The target was an NADPH-dependent FMN reductase from Burkholderiales, or possibly one domain of it: MPIVFISGSPQARSRSNALLDVVRNHVVAHGATVEDVRARELPPDSLLNLEFDAPPVKAALGRVERANAVVIATPIYKASYTGLLKSFLDLLPQDGLKDKVVLPIATGGSPAHLLAIDYAIKPVLTALGARWIVGSVYASDAQIAKRDDGGYQPDAEIAARLAEASSLLLEAIEWPRARRERAAGLALELAA

The starting design was a 64-residue minibinder: SFMSEEEHQQLLKTYREASDALDRYQMRAMRDGDPEAVEKARELRRLIAQILDILLRYLEEKAQ

Structure prediction before any mutation:
Amino acid sequence: MPIVFISGSPQARSRSNALLDVVRNHVVAHGATVEDVRARELPPDSLLNLEFDAPPVKAALGRVERANAVVIATPIYKASYTGLLKSFLDLLPQDGLKDKVVLPIATGGSPAHLLAIDYAIKPVLTALGARWIVGSVYASDAQIAKRDDGGYQPDAEIAARLAEASSLLLEAIEWPRARRERAAGLALELAA
Amino acid sequence: SFMSEEEHQQLLKTYREASDALDRYQMRAMRDGDPEAVEKARELRRLIAQILDILLRYLEEKAQ
Repeated sequence: MPIVFISGSPQARSRSNALLDVVRNHVVAHGATVEDVRARELPPDSLLNLEFDAPPVKAALGRVERANAVVIATPIYKASYTGLLKSFLDLLPQDGLKDKVVLPIATGGSPAHLLAIDYAIKPVLTALGARWIVGSVYASDAQIAKRDDGGYQPDAEIAARLAEASSLLLEAIEWPRARRERAAGLALELAA
Repeated sequence: SFMSEEEHQQLLKTYREASDALDRYQMRAMRDGDPEAVEKARELRRLIAQILDILLRYLEEKAQ
């Protein structure tokens, strides 16, 4: 039922979080229930030492468990998602993204960093049981202007891509479970 | 370099266009069970895999 929004940024104000918020605002405007996980706000020792029973970690894992869809946003560091995001993902159960629709969002310093979605992010999501990954959005830093108030604003192209991705996400979560299961089986078949 | 910077930029655009098309055909296949959309999605995934391989080799070449 809820959509969980996972931020992998080490910064509260970041380009990747601005894109995450655009999707969040779109789905809220369409009546979706939302939850948030901000990896930077979880205790670092709990993340690094795999303390999945620590109360703030357990609460975050519960938000993911209850969600029908997961939106994940991260900057690209060293050709990949952040170590901070990975430390949270490592605490999820082996099939923790099974039966969920997943939307990855990434930002980076060059157009070539879009490769990270396919070579770094999607393999981890698939290993966690994600069968349906939709509407992936990559934006370069140049496409996300810094505002005078310290926030960030995507350009019109990225805003349109995020709106389309939000619509795909909303459509997918409204489908009956049997249709979602067929879609997950098809996505796995297409990966072969 | 086995391709120019202009060719590299064009390949990135092709990758993005193919990825957008794949999303659309995948959604049609999943929504409607359309066998034509399934086949198109499969073809696009193969094309994308080939493009990614070329893009990765270009990055490796530039890194020496």

At one end of the site, a target helix offered the largely nonpolar P111, A112, L114, L115 and Y119, along with the acidic D118. Farther along, loop residues W132 and W175 lay near helical L168 and E171, with L190 beyond them. The binder laid two helices across this surface. All the structures and binding effects we will discuss were computed, not measured.

We begin with R42K, in the binder's second helix, which probably made no difference to predicted binding. Arginine had rested against target L190, and lysine did the same while adding a salt bridge to target E189. Such an exposed charge pair may gain little over contact with water. The starting sequence remained our working design.

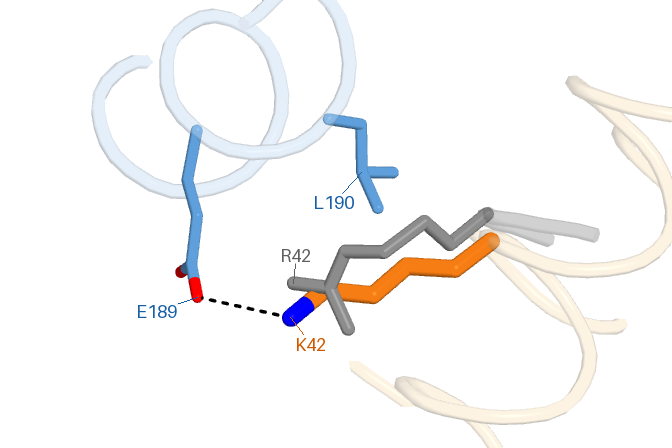
R42K beside target E189 and L190, with the old side chain gray, the new one orange and target residues blue. The close-ups each come from a single predicted structure, whose polar contacts are dashed; the discussion ignores those that don't recur across predictions.

The second trial combined R31Y, R42M, L52F and L55V, and seemed to diminish predicted affinity. In the first helix, binder R31 had paired with target E171 and touched W175 and R179. In the second, R42 had met target L190, L52 had met D118 and Y119, and L55 had met L115. The variant could not be placed reliably, so no single substitution could be blamed, and none was kept.

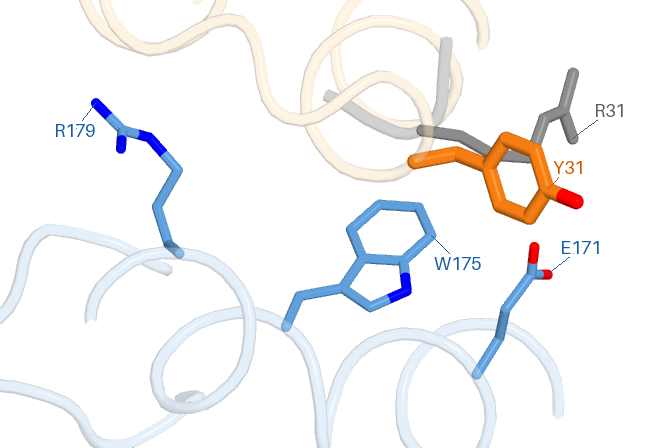
R31Y with target E171, W175 and R179.

The binder with A41V, in the second helix, was predicted to outbind the working design. Both side chains touched target L190, but valine's extra methyl groups plausibly covered that leucine more fully. This became the working design.

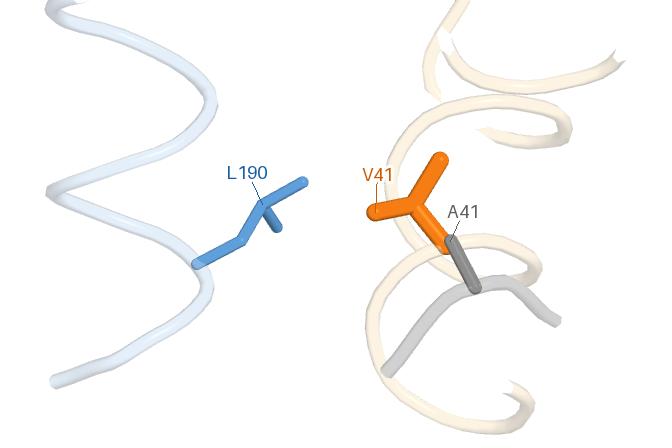
A41V next to target L190.

For R16K, Q26F, M30Y and L55R together, computed affinity was sharply down, and no dependable pose emerged. In the first helix, binder R16 had paired with target E157, Q26 had grazed W132 and I133, and M30 had nestled against W132, W175 and A183. Binder L55 had touched target L115. Crowding near the tryptophans or charge against the leucine could have been responsible. We left all four behind.

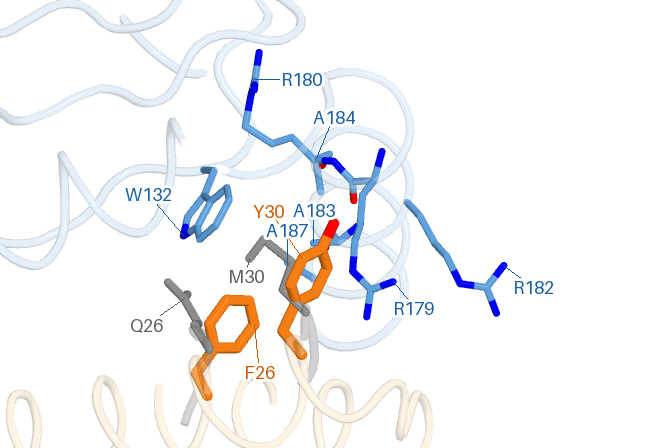
M30Y and Q26F laid onto the earlier pose, near target W132, R179, A183 and A187.

With M27F, in the first helix, modelled binding dropped. The ring kept methionine's contacts with target W132, L168 and E171, and exchanged A172 for W175. Despite some new packing elsewhere, binder D23 lost its hold on target L168 and its hydrogen bond to the G135 backbone. In this setting those losses may have outweighed the gains, and the working design stood.

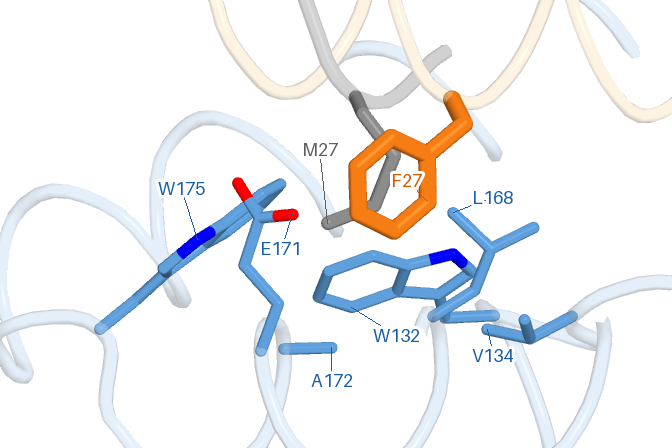
M27F among target W132, L168, E171, A172 and W175.

Next came D23N with R31W, both in the first helix, which greatly weakened predicted affinity. Binder D23 had hydrogen-bonded to the target's G135 backbone and touched V134 and L168, while R31 had paired with E171 and leaned on W175. Both charges disappeared, but without a trustworthy pose we could not tell which change mattered. Neither was kept.

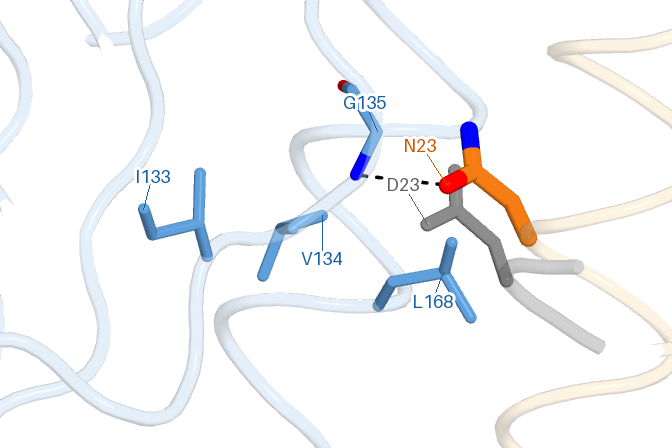
D23N near target V134, G135 and L168.

The combination of Y15R, L52Y, L55F and L56F probably impaired binding severely, the model suggested. Binder Y15, in the first helix, had covered target L114 and hydrogen-bonded to D118, while the three second-helix leucines faced target L115, D118 and Y119. Three new rings may have overfilled this patch, although the variant's position was too uncertain to say. It was set aside.

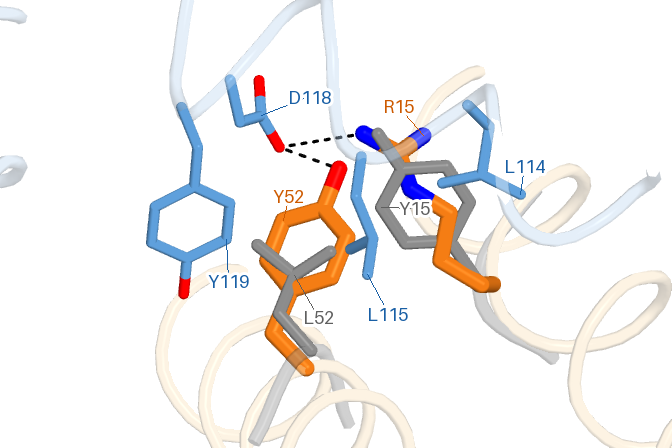
L52Y and Y15R around target L114, L115, D118 and Y119.

Together, D23Q, R24A, R31F and L59F seemed to cut predicted affinity drastically, and were also dropped. Binder D23 and R31 were again replaced, along with R24, which had skimmed target E164, and second-helix L59, which had touched target A112. With no credible pose, the cause stayed unresolved.

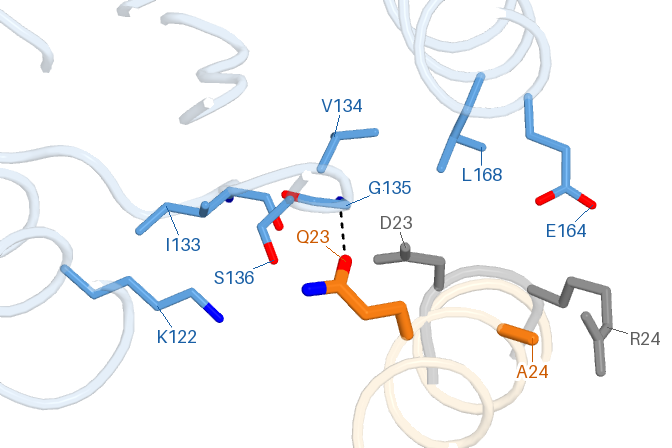
D23Q and R24A near target V134, G135, E164 and L168.

The binder with Y15E and Q26H, both in the first helix, fell far below the working design in predicted binding. It found no convincing pose and was not retained. Binder Q26 had only brushed the target, so suspicion fell more on position 15, where glutamate removed the ring from target L114 and could have repelled D118.

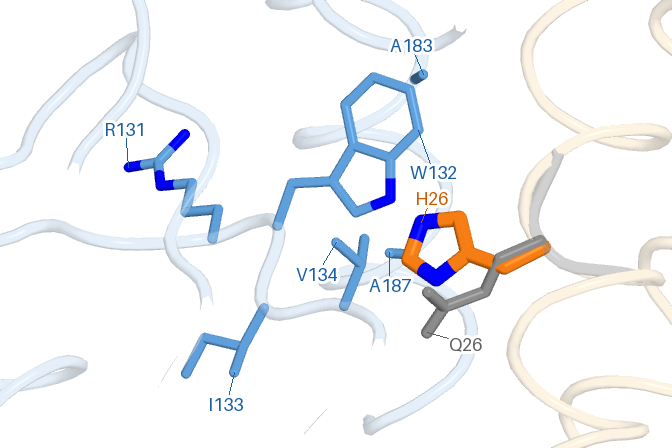
Q26H laid onto the earlier pose, near target W132 and I133.

For R16Q, in the first helix, computed affinity came out flat. Arginine had formed a salt bridge with target E157 but also sat close to the like-charged R161. Glutamine still touched R161 while shedding both attraction and repulsion, which may have cancelled out. The working design was unchanged.

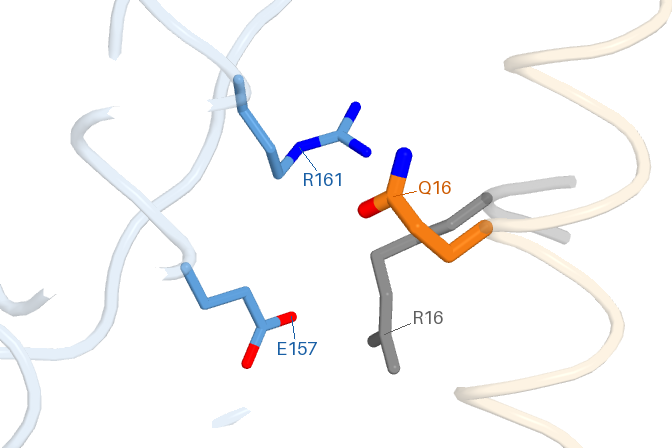
R16Q with target E157 and R161.

Given H8F, R16Q, M27F and L52M together, modelled binding rose. In the first helix, binder F8 reached target A112, where histidine had made no lasting contact, Q16 sat loosely near E157 and R161, and F27 again reached W175. In the second, M52 met target L115 in place of leucine's D118 and Y119. Binder L12 and Y15 also gained nonpolar contacts, although D23 lost its hydrogen bond and R31 its salt bridge.

Since R16Q alone had been neutral and M27F alone unfavorable, better packing around target A112 and L115 was a plausible explanation, but no one substitution could take the credit. All four entered the working design.

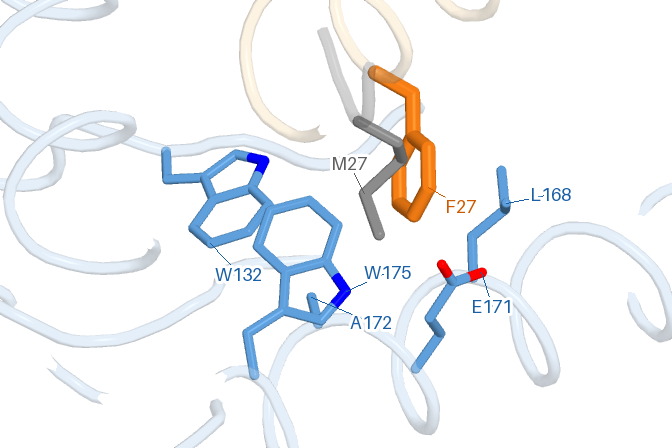
M27F with target W132, L168, E171, A172 and W175.

L55H, in the second helix, weakened predicted affinity substantially. Leucine had packed against target L115, whereas the more polar histidine found no steady partner. The binder shifted, making some new contacts, but its F8 left target A112 and its F27 and M30 left W175. That leucine apparently helped seat the whole binder, and it stayed.

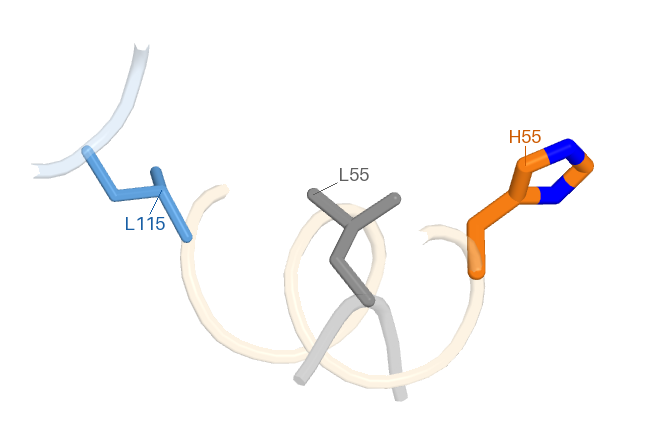
L55H beside target L115.

I51L, also in the second helix, probably improved binding in the model. Neither residue consistently touched the target, so the contacts did not explain the gain. Leucine generally suits a helix better than beta-branched isoleucine, which may have helped. It was carried forward.

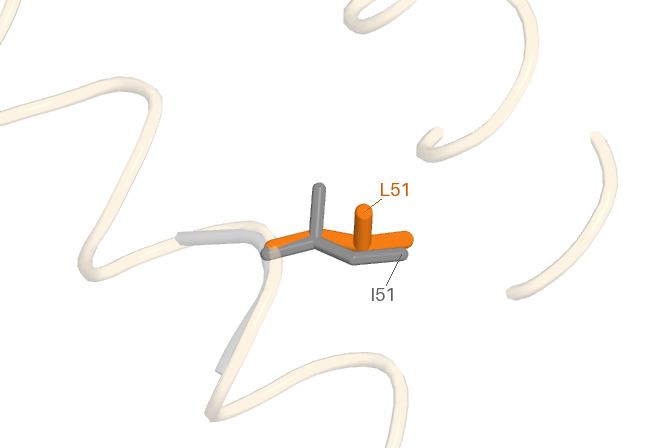
I51L, with no target residue close enough to draw.

M52E seemed to diminish computed affinity sharply. From the second helix, methionine by now lay against both target L115 and Y119, while glutamate hardly reached either. It also brought negative charge near target D118, likely compounding the lost packing. We kept methionine.

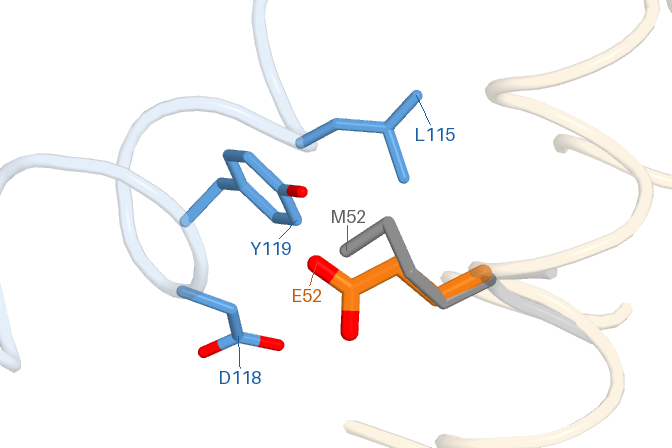
M52E facing target L115, D118 and Y119.

The binder with K62E was predicted to match the working design. This position, late in the second helix, had no regular target contact with either charge, which presumably explained its indifference. Lysine remained.

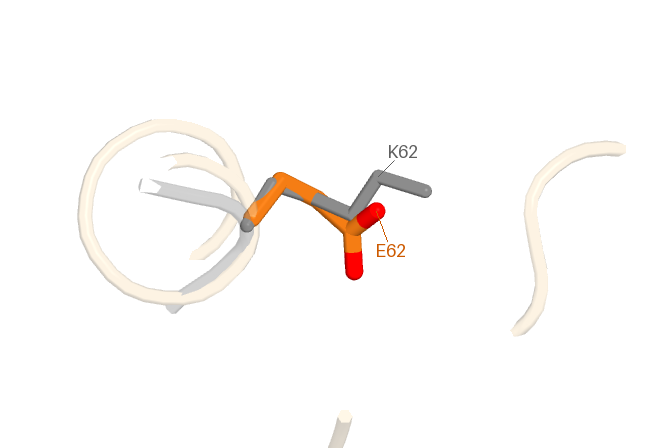
K62E, with no target residue within drawing range.

For Y15F, in the first helix, predicted affinity was far down. The ring still lay against target L114 and L115, but without its hydroxyl it could not hydrogen-bond to D118. New contacts appeared nearby, while binder F8 lost target A112, F27 lost E171 and M52 lost L115. The hydroxyl thus appeared to hold the interface in register, and tyrosine stayed.

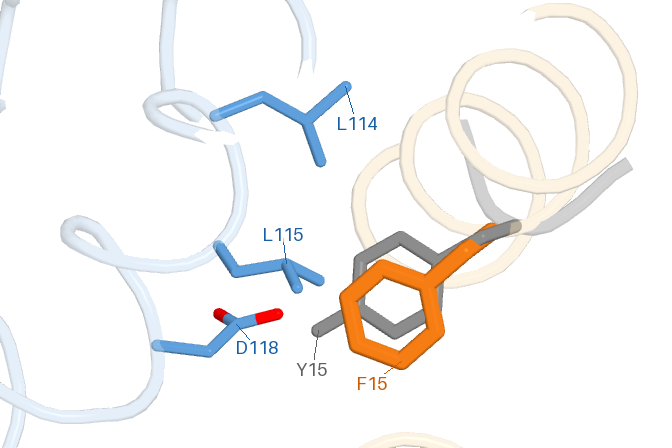
Y15F against target L114, L115 and D118.

With Q9N in the first helix and I48L in the second, modelled binding rose. Binder Q9 had only grazed target P111, and I48 had only grazed D118. Neither replacement made a steady target contact, so the interface offered no clear explanation, and their effects could not be separated. Both were kept.

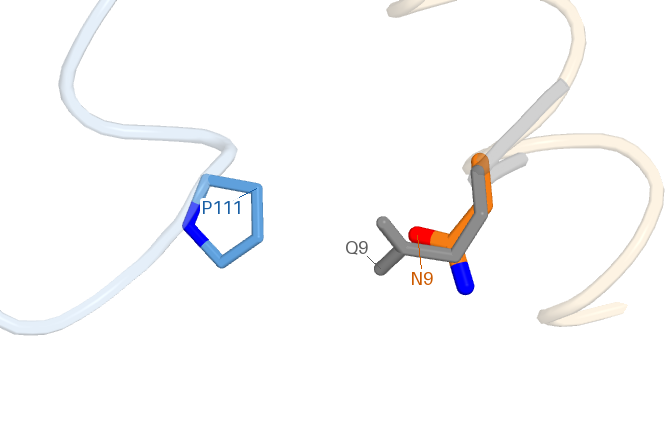
Q9N near target P111.

That gave the best design overall, predicted to bind far better than the start, with a confidently modelled interface. It carried H8F, Q9N, R16Q, M27F, A41V, I48L, I51L and L52M: SFMSEEEFNQLLKTYQEASDALDRYQFRAMRDGDPEAVEKVRELRRLLAQLMDILLRYLEEKAQ

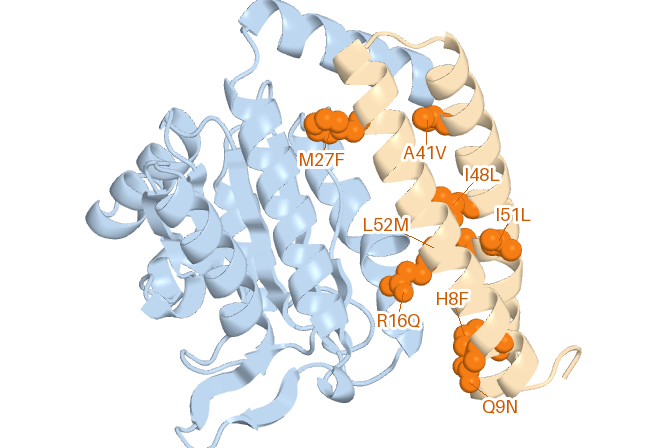
The final complex, with the target pale blue, the binder pale orange and side chains changed from the start as orange spheres.

So what did this target want? The predictions favored nonpolar coverage of its P111 to Y119 patch by binder F8, L12, M52, L55, L56 and L59, with tyrosine at 15 supplying both a ring and a hydrogen bond to target D118. Around the target's tryptophans, the favored design used binder M30, R31 and F27, though that phenylalanine came through only alongside other substitutions. Binder D20 paired with target R161, D23 touched G135, and V38, V41 and R42 covered L190, with valine preferred to alanine at 41. Leucine was favored at 51, away from the interface.

The predictions argued against removing the hydroxyl at binder position 15, placing an acid at 52 or putting histidine at 55. Every variant with an aromatic residue at 31 also fared poorly, though always with other changes. Salt bridges at 16 and 42 offered little, so the computed preference was for close nonpolar packing held in place by a well-positioned hydrogen bond.